Scientist: The target is a cupin domain-containing protein from Actinomycetes, and the binder is a 69-residue minibinder. These are the starting sequences.
Target: MPGSVLRLSDSQSVEIRACTAEALELCSAWAPSGSPPPRHWHPRQSERFRVTGGELTVELDGARRVLTEGEEIDVPACTVHRMWNAGAVPATAAWTVRPPLRTTEMFRAVDAGLGPLRAVLLLARFRAEYRIGPVPRRRRTR
Starting binder: QELDIEEILDVILEIDSDSAYEAFAREIVEHFSPGLLERFRRALRRHARTNKDARRFLEFFEEAYDRAR

Modelled complex:
């Protein structure tokens, strides 16, 4: 639902801006002084981020960058990545997910609360959207 | 909600951490119904025959399973 704010972790929240058949548009916010989250990848979705405030640390296939306002990064499908705000002020970004699949449903499930077992169950349920661990050999050439 | 034991096990083994294995074993034994727990135990034992990560997780799982009895 547009306008919904969802907590993804202690340090990251998102607002759903729009969702069409082709794309999910979000505004993401990261609290300052964050630590690197676990690495992950998306089997069938690409992402684009554009920093709109503060600084965002991005690790993409092990290569680390700091993005500032106006800078963008594309994350293709099957690309291991993570993002966080290591800086002293809040960070924000416009975020597009293509195609949306069940990503809004996943975010709502995460917002409802996590514990160790529930986290495993959600990872199993949403394996089409969100994976941890290494990318299988056949997917890496895409 | 319908649970897919094979998917759950795949997720656990992808994390591949002893401290995570211990926590998952404890949580599973505590929260799975008896029938689901036995199905999970059988699947884990089957995987452990050929998968070293599954054998490692099984060690933690059996300890938690035995403690709960």
């Amino acid at each position: 639902m547009p306008g919904s704010v969802l907590r993804l972790s202690d340090s990251q929240s998102v607002e759903i801006r729009a969702c069409t058949a082709e794309a999910l548009e979000l505004c993401s916010a990261w609290a300052p002084s964050g630590s690197p989250p676990p690495r992950h990848w998306h089997p069938r979705q690409s992402e684009r981020f554009r920093v709109t405030g503060g600084e965002l640390t991005v690790e993409l296939d092990g290569a680390r960058r700091v993005l500032t306002e106006g800078e963008e990064i594309d994350v293709p499908a099957c690309t291991v990545h993570r993002m966080w705000n290591a800086g002293a002020v809040p960070a924000t970004a416009a975020w597009t997910v293509r195609p949306p699949l069940r990503t809004t449903e996943m975010f709502r499930a995460v917002d409802a609360g996590l514990g160790p077992l529930r986290a495993v169950l959600l990872l199993a349920r949403f394996r089409a959207e969100y994976r941890i661990g290494p990318v299988p050999r056949r997917r890496r050439t895409r | 909600q319908e649970l897919d034991i094979e998917e759950i096990l795949d997720v656990i083994l992808e994390i591949d951490s002893d401290s995570a294995y211990e926590a998952f074993a404890r949580e599973i034994v505590e929260h799975f119904s008896p029938g689901l727990l036995e199905r999970f135990r059988r699947a884990l034992r089957r995987h452990a025959r050929t998968n070293k990560d599954a054998r490692r997780f099984l060690e933690f799982f059996e300890e938690a399973y035995d403690r709960a009895r």
How does the starting design sit?

Colleague: It lays helices 1 and 2 against a patch near the target's C-terminal end. Helix 1 brings I8, V11 and I12 to the target's V120, L121, L123 and A124, while E7 rests on A124 and R127. E14 forms salt bridges with R127 and R131, and I15 reaches I132. From helix 2, F24 touches P116 and V120, and E27 and H31 meet L117, as does F32 in the loop that follows. All of this is computed, not measured: the structures are predicted, and each call on binding comes from how those predicted interfaces score.

Scientist: Take V11M first. V11 sits mid-helix 1, against the target's V120, L123, A124 and R127. Does the substitution weaken or strengthen binding to the target?

Colleague: It weakens, by prediction, so the parent stays. M11 has no settled placement in the model. Methionine is longer and more flexible than valine, which may suit this crowded spot poorly.

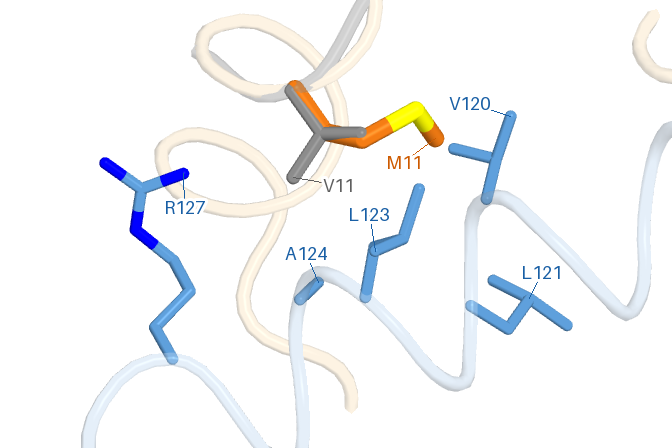
Close-up of V11M laid onto the earlier design's pose, with the old side chain gray, the new one orange and the target's V120, L121, L123, A124 and R127 blue. Only one of the repeated predictions is pictured each time, with dashes for its possible hydrogen bonds; the text follows the consensus of the predictions, so the two can differ.

Scientist: Next is E14P, also in helix 1. E14 holds salt bridges to the target's R127 and R131. Does the mutant lose affinity for the target?

Colleague: Yes, a loss of affinity is predicted, and the parent is kept. The model can't place P14 reliably. Proline has no charge to offer two arginines, and it tends to disrupt helices.

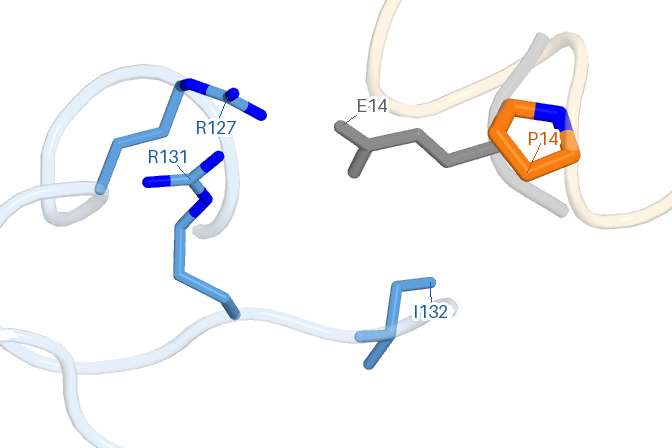
Close-up of E14P with the target's R127, R131 and I132.

Scientist: And E14D, which keeps the negative charge facing those same two arginines? Does it sacrifice binding strength?

Colleague: Yes, the model expects some strength to go, so the parent is unchanged. D14 doesn't find a dependable position either. Aspartate is one carbon shorter, so charge alone may not be enough here; reach probably counts too.

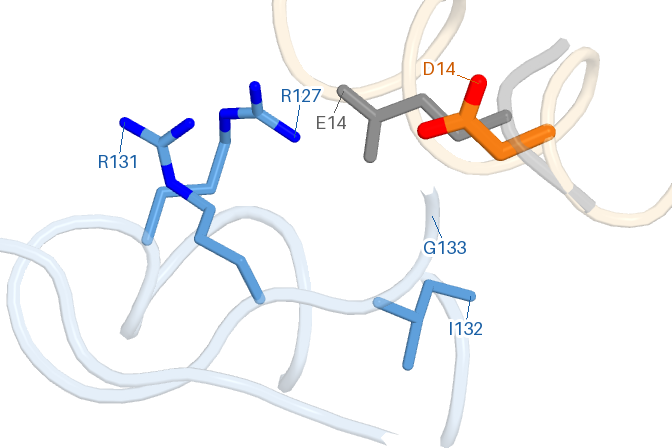
Close-up of E14D with the target's R127, R131, I132 and G133.

Scientist: E7K reverses a charge near the start of helix 1, where E7 lies on the target's A124 and R127. Does it weaken or strengthen binding?

Colleague: Neither; predicted binding holds steady, and the parent stays. K7 still rests on R127 but no longer on A124. The glutamate's charge may therefore contribute little at this position.

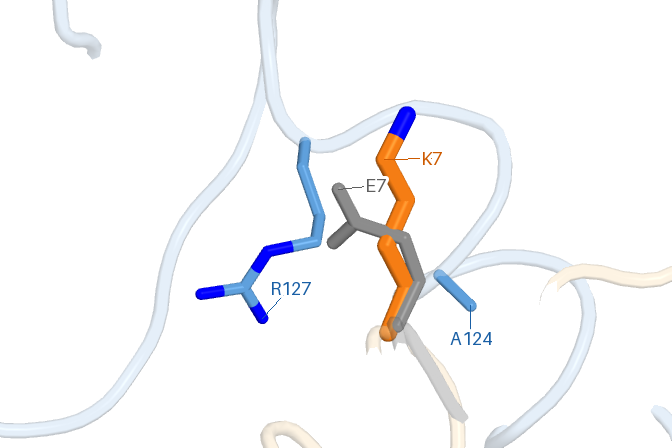
Close-up of E7K with the target's A124 and R127.

Scientist: Now a triple mutant, Q1L/I12S/E27G. Q1 only grazes the target's R125, I12 packs against V120, and E27 lies on L117. Does the mutant lose affinity?

Colleague: Yes, affinity is predicted to drop, and the parent remains. None of the three new residues has a trustworthy placement. Serine is small and polar where isoleucine met V120, and glycine has no side chain to cover L117. Either could hurt, but the three can't be separated.

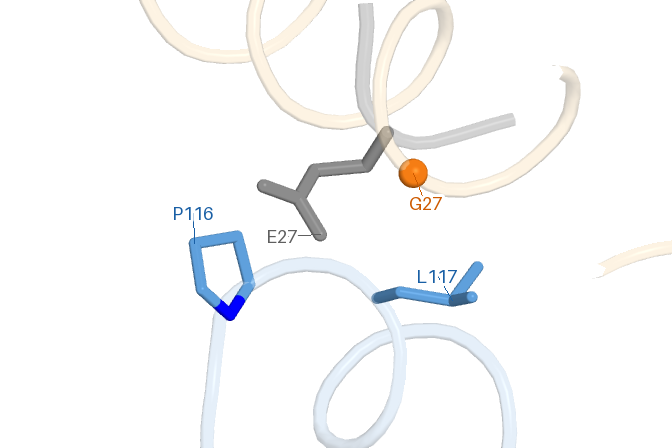
Close-up of E27G with the target's P116 and L117.

Scientist: F24L swaps an aromatic ring for a branched chain in helix 2. F24 packs on the target's P116 and V120. Does that sacrifice binding strength?

Colleague: No, strength is predicted to improve, and by a large margin. This mutant becomes the parent. L24 keeps P116 and V120 and adds L117. Nearby, E14 now also touches I132 and E27 also touches P116, while E7 lets go of A124 and I15 of I132. The smaller, flexible leucine probably fits this greasy patch better than a rigid ring.

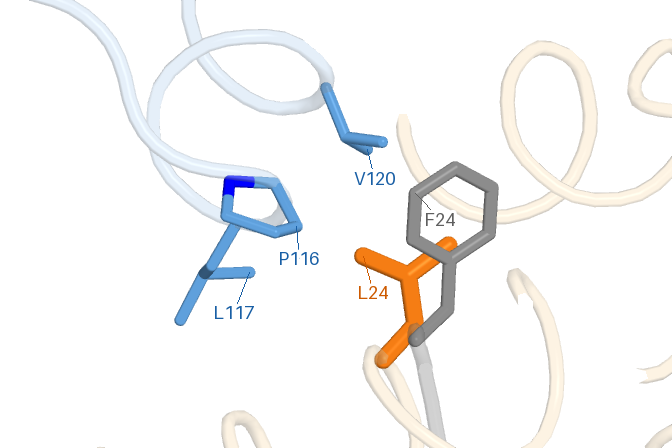
Close-up of F24L with the target's P116, L117 and V120.

Scientist: On that new parent, E7Q/V11Y/E27I. E7 now lies on the target's R127 alone, V11 has its four contacts, and E27 packs on P116 and L117 while its side chain hydrogen-bonds to L117's backbone. Does this weaken or strengthen binding?

Colleague: It weakens sharply, by prediction, so the L24 parent stays. The model is unsure where any of the three new side chains goes. Tyrosine is far bulkier than valine, and isoleucine can't make E27's hydrogen bond, but the blame can't be divided.

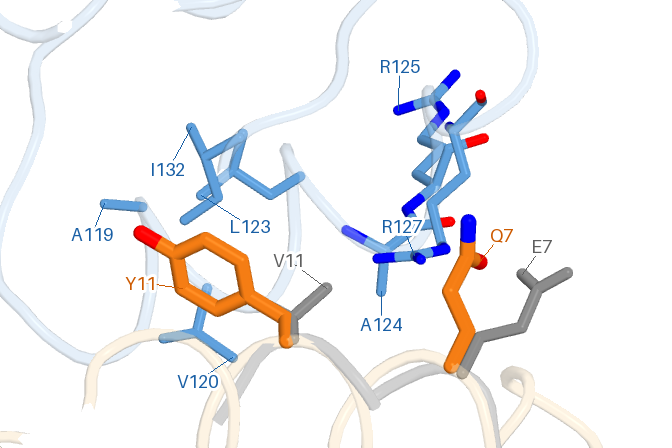
Close-up of V11Y and E7Q laid onto the earlier design's pose, with the target's A119, V120, L123, A124, R125, R127 and I132.

Scientist: I8V trims one carbon in helix 1, where I8 packs on the target's L121. Does the mutant lose affinity?

Colleague: No, affinity is predicted to be preserved, without a gain, so the parent stays. V8 lightly brushes V120, L121 and A124. The two side chains are alike in character, which probably explains the small effect.

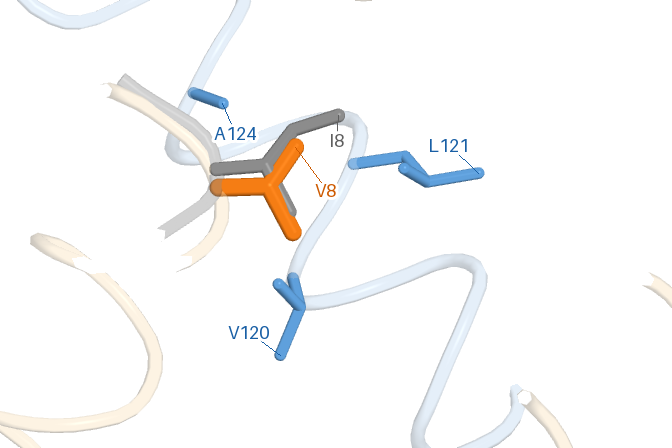
Close-up of I8V with the target's V120, L121 and A124.

Scientist: E7R/E14S/F32Y is another triple. E7 lies on the target's R127, E14 pairs with R127 and touches I132, and F32 covers L117. Does it sacrifice binding strength?

Colleague: Yes, a large sacrifice is predicted, and the parent is kept. R7 just skims A124, S14 skims I132, and Y32 has only a light touch on L117. V11 also loses R127. Serine can't replace the charge that met R127, a likely part of the loss, though the other two changes may share in it.

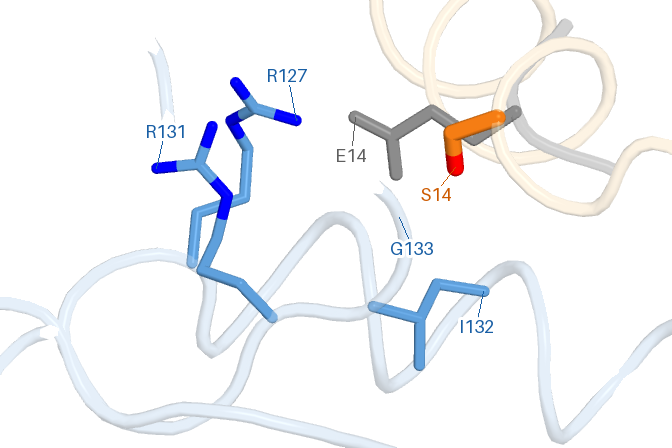
Close-up of E14S with the target's R127, R131, I132 and G133.

Scientist: Then E2Q/E14V/L24Y. E2 has no lasting contact, E14 has its salt bridge to the target's R127 and its touch on I132, and L24 packs on P116, L117 and V120. Does this weaken or strengthen binding?

Colleague: It's predicted to weaken badly, and the parent stands. V14 keeps I132 but has no charge for R127; the binder's D10 picks up that salt bridge instead. Y24 holds P116 and V120 but drops L117. Losing E14's charge and putting a polar-tipped ring at 24 are both plausible causes, and this mutant can't tell them apart.

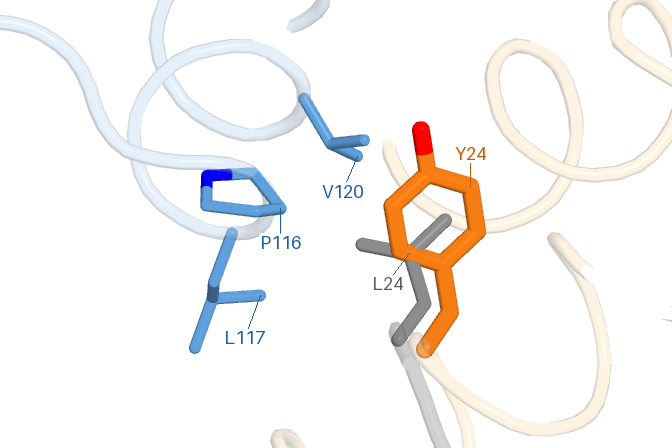
Close-up of L24Y with the target's P116, L117 and V120.

Scientist: I28V, in helix 2. I28 merely brushes the target's L117. Does the mutant lose affinity?

Colleague: No, predicted affinity is about level, and the parent stays. V28 brushes L117 in the same way. A small trim to a residue at the fringe would be expected to matter little.

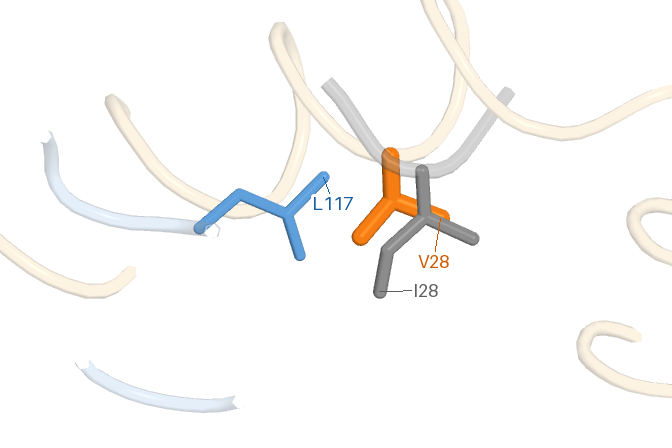
Close-up of I28V with the target's L117.

Scientist: Back to helix 1 with V11R. V11 packs on the target's V120, L123, A124 and R127. Does arginine there sacrifice binding strength?

Colleague: Yes, heavily, according to the prediction, so the parent remains. R11 keeps L123 and A124 but lies close to R131, and E14 loses its salt bridge to R127. A positive charge beside the target's arginines is the likely problem.

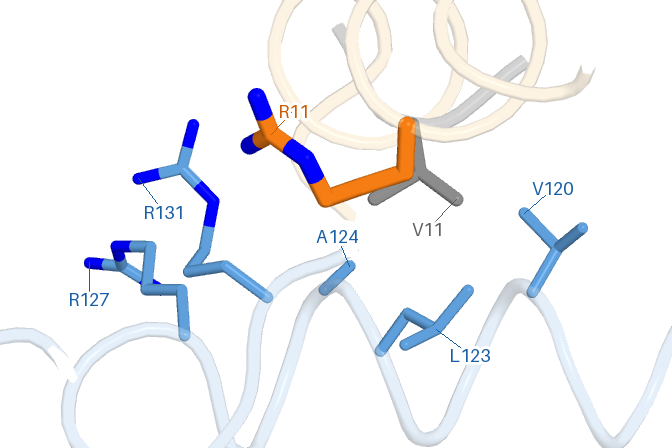
Close-up of V11R with the target's V120, L123, A124, R127 and R131.

Scientist: E27Q removes a charge but keeps the side chain's size. E27 packs on the target's P116 and L117 and hydrogen-bonds to L117's backbone. Does it weaken or strengthen binding?

Colleague: Neither; it's predicted to be steady, and the parent is unchanged. Q27 keeps every one of those contacts. Glutamine can hydrogen-bond too, so the charge itself seems dispensable.

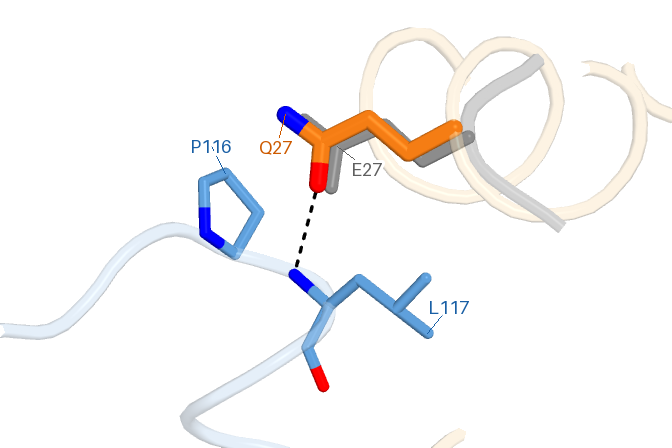
Close-up of E27Q with the target's P116 and L117.

Scientist: L3F, in the loop ahead of helix 1. L3 has only a faint touch on the target's L121. Does the mutant lose affinity?

Colleague: No, it's predicted to hold its affinity, but not to improve on the parent, which stays. F3 packs more fully on L121, yet the added contact brings no clear benefit. The contacts don't say why.

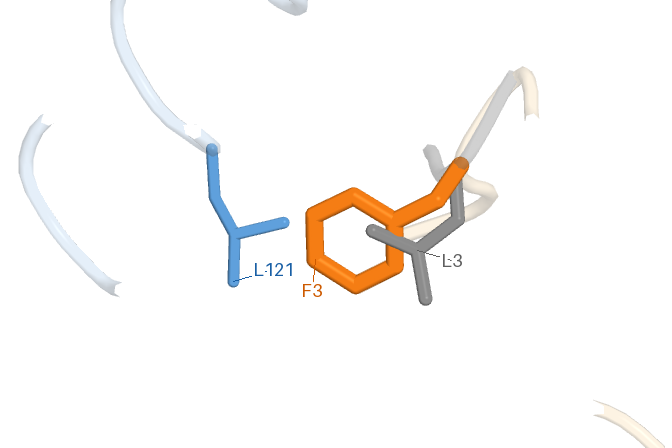
Close-up of L3F with the target's L121.

Scientist: L9V/E27Q/E59R brings E27Q back with two partners. L9 in helix 1 and E59 in helix 4 have no lasting contact with the target, and E27 has the contacts you just described. Does the mutant sacrifice binding strength?

Colleague: No, strength is predicted to improve, and this mutant becomes the parent. Q27 keeps its contacts, V9 and R59 still make none that last, and the binder's Q1 gains a hydrogen bond to R125. E27Q alone was steady on the same parent, so the gain seems to need at least one of the others. The contacts don't show which, or how.

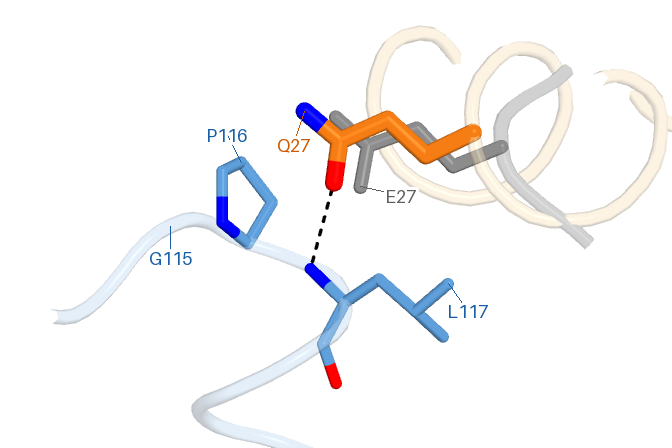
Close-up of E27Q with the target's G115, P116 and L117.

Scientist: On this parent, E7A. E7 lies on the target's R127. Does cutting it back to alanine weaken or strengthen binding?

Colleague: It strengthens, by prediction, and the mutant is the new parent. A7 packs on A124 instead of R127, while L24 gives up L117. A small nonpolar side chain probably suits A124 better than a charged one.

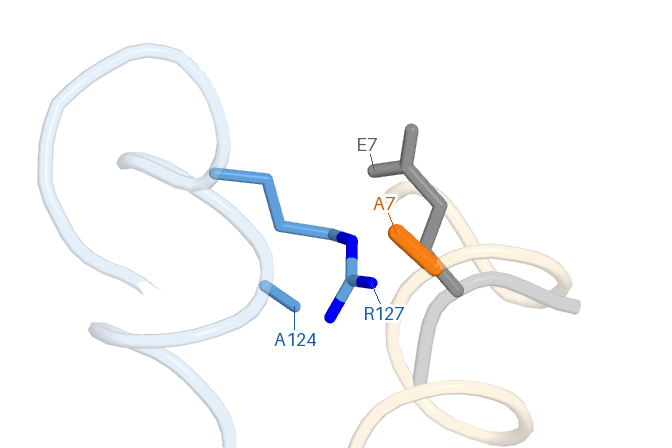
Close-up of E7A with the target's A124 and R127.

Scientist: L24F restores the starting residue in this newer background. L24 now packs on the target's P116 and V120. Does the mutant lose affinity?

Colleague: Yes, a loss is predicted, and the parent keeps L24. F24 touches the same two residues, and I15 regains I132, so the contact list doesn't explain the drop. The ring may simply fit less well, in line with F24L's gain.

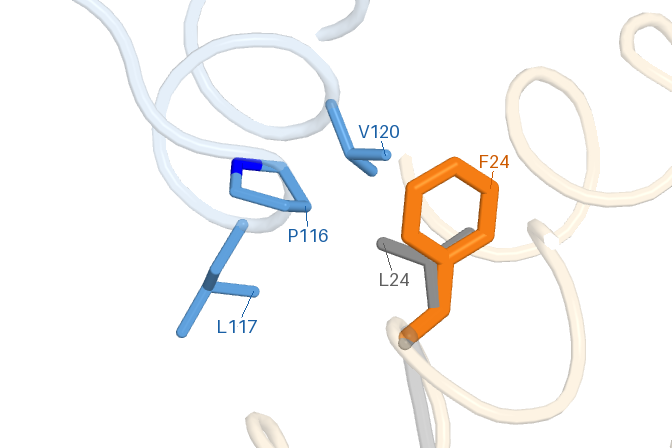
Close-up of L24F with the target's P116, L117 and V120.

Scientist: F32K, in the loop after helix 2, where F32 packs on the target's L117. Does it sacrifice binding strength?

Colleague: Yes, strength is predicted to fall, so the parent stays. K32 makes no lasting contact, and although L24 touches L117 again, that doesn't make up for it. A charged lysine is a poor replacement for a greasy ring over leucine.

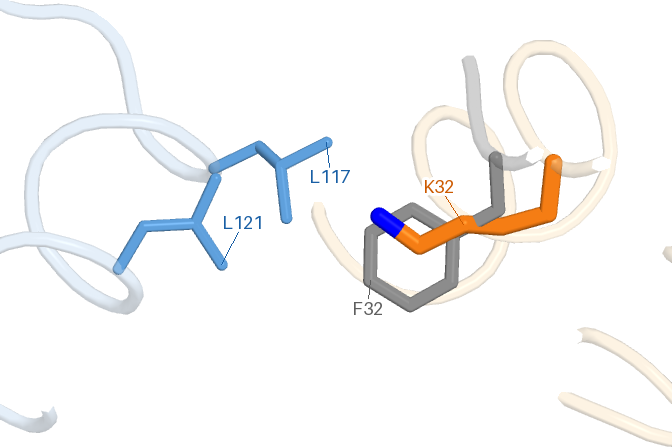
Close-up of F32K with the target's L117 and L121.

Scientist: And V11M/Q27W/F32W? V11 has its usual four target contacts, Q27 holds P116 and L117 with its hydrogen bond to L117's backbone, and F32 covers L117. Does this weaken or strengthen binding?

Colleague: It's predicted to weaken greatly, and the parent is kept. None of the three new side chains settles in the model. V11M was already unfavorable alone in the starting design, and two bulky tryptophans may crowd the area around L117, but their shares can't be separated.

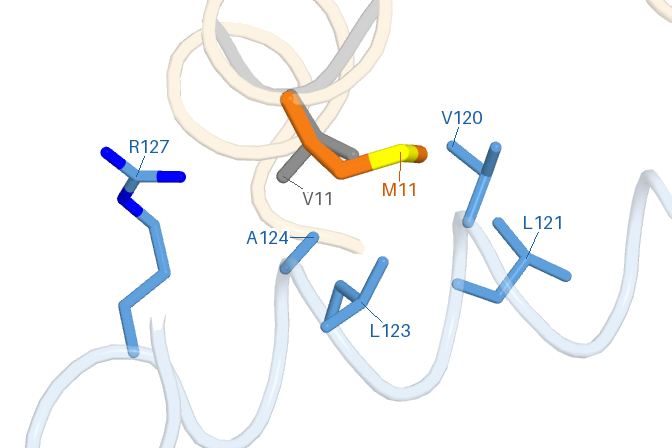
Close-up of V11M laid onto the earlier design's pose, with the target's V120, L121, L123, A124 and R127.

Scientist: So which design comes out on top overall?

Colleague: The E7A mutant, which carries E7A/L9V/F24L/E27Q/E59R relative to the start. It's predicted to bind far better than the starting design, with a confidently modelled interface.
Final binder: QELDIEAIVDVILEIDSDSAYEALARQIVEHFSPGLLERFRRALRRHARTNKDARRFLRFFEEAYDRAR

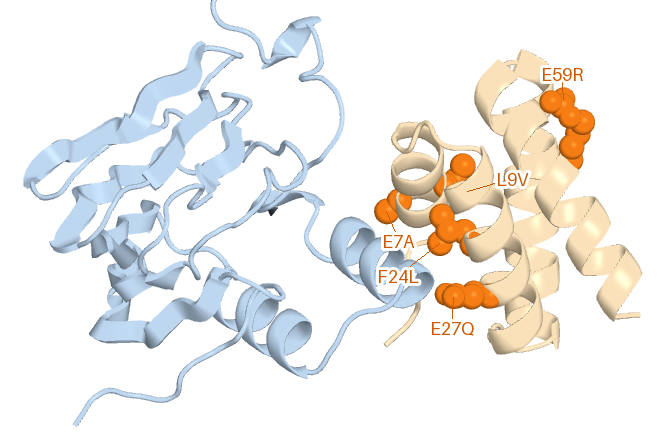
The whole final complex, with the target pale blue, the binder pale orange and the side chains that differ from the start shown as orange spheres.

Scientist: What does this target want from a binder, then?

Colleague: The predictions favor a greasy surface with a negative charge at one edge. Position 11 needs a compact nonpolar side chain against V120, L123 and A124: valine beats methionine and arginine, and tyrosine appears only in a mutant that fails. Position 24 wants leucine, since phenylalanine is worse in both backgrounds where the two are compared; tyrosine there is tested only alongside other changes.

Position 14 wants glutamate, facing R127 and R131. Aspartate and proline are each worse alone, and serine and valine occur only in poor combinations. Position 32 favors phenylalanine over L117: lysine is worse, while tyrosine and tryptophan are untested alone. At 27, glutamate and glutamine do equally well, and both hydrogen-bond to L117's backbone.

Position 7 prefers small and nonpolar, with alanine ahead of glutamate. Positions 3, 8 and 28 tolerate a swap between nonpolar residues. What to avoid is positive charge at 11, near the target's arginines, and loss of the negative charge at 14. Be wary of extra bulk at 11 as well.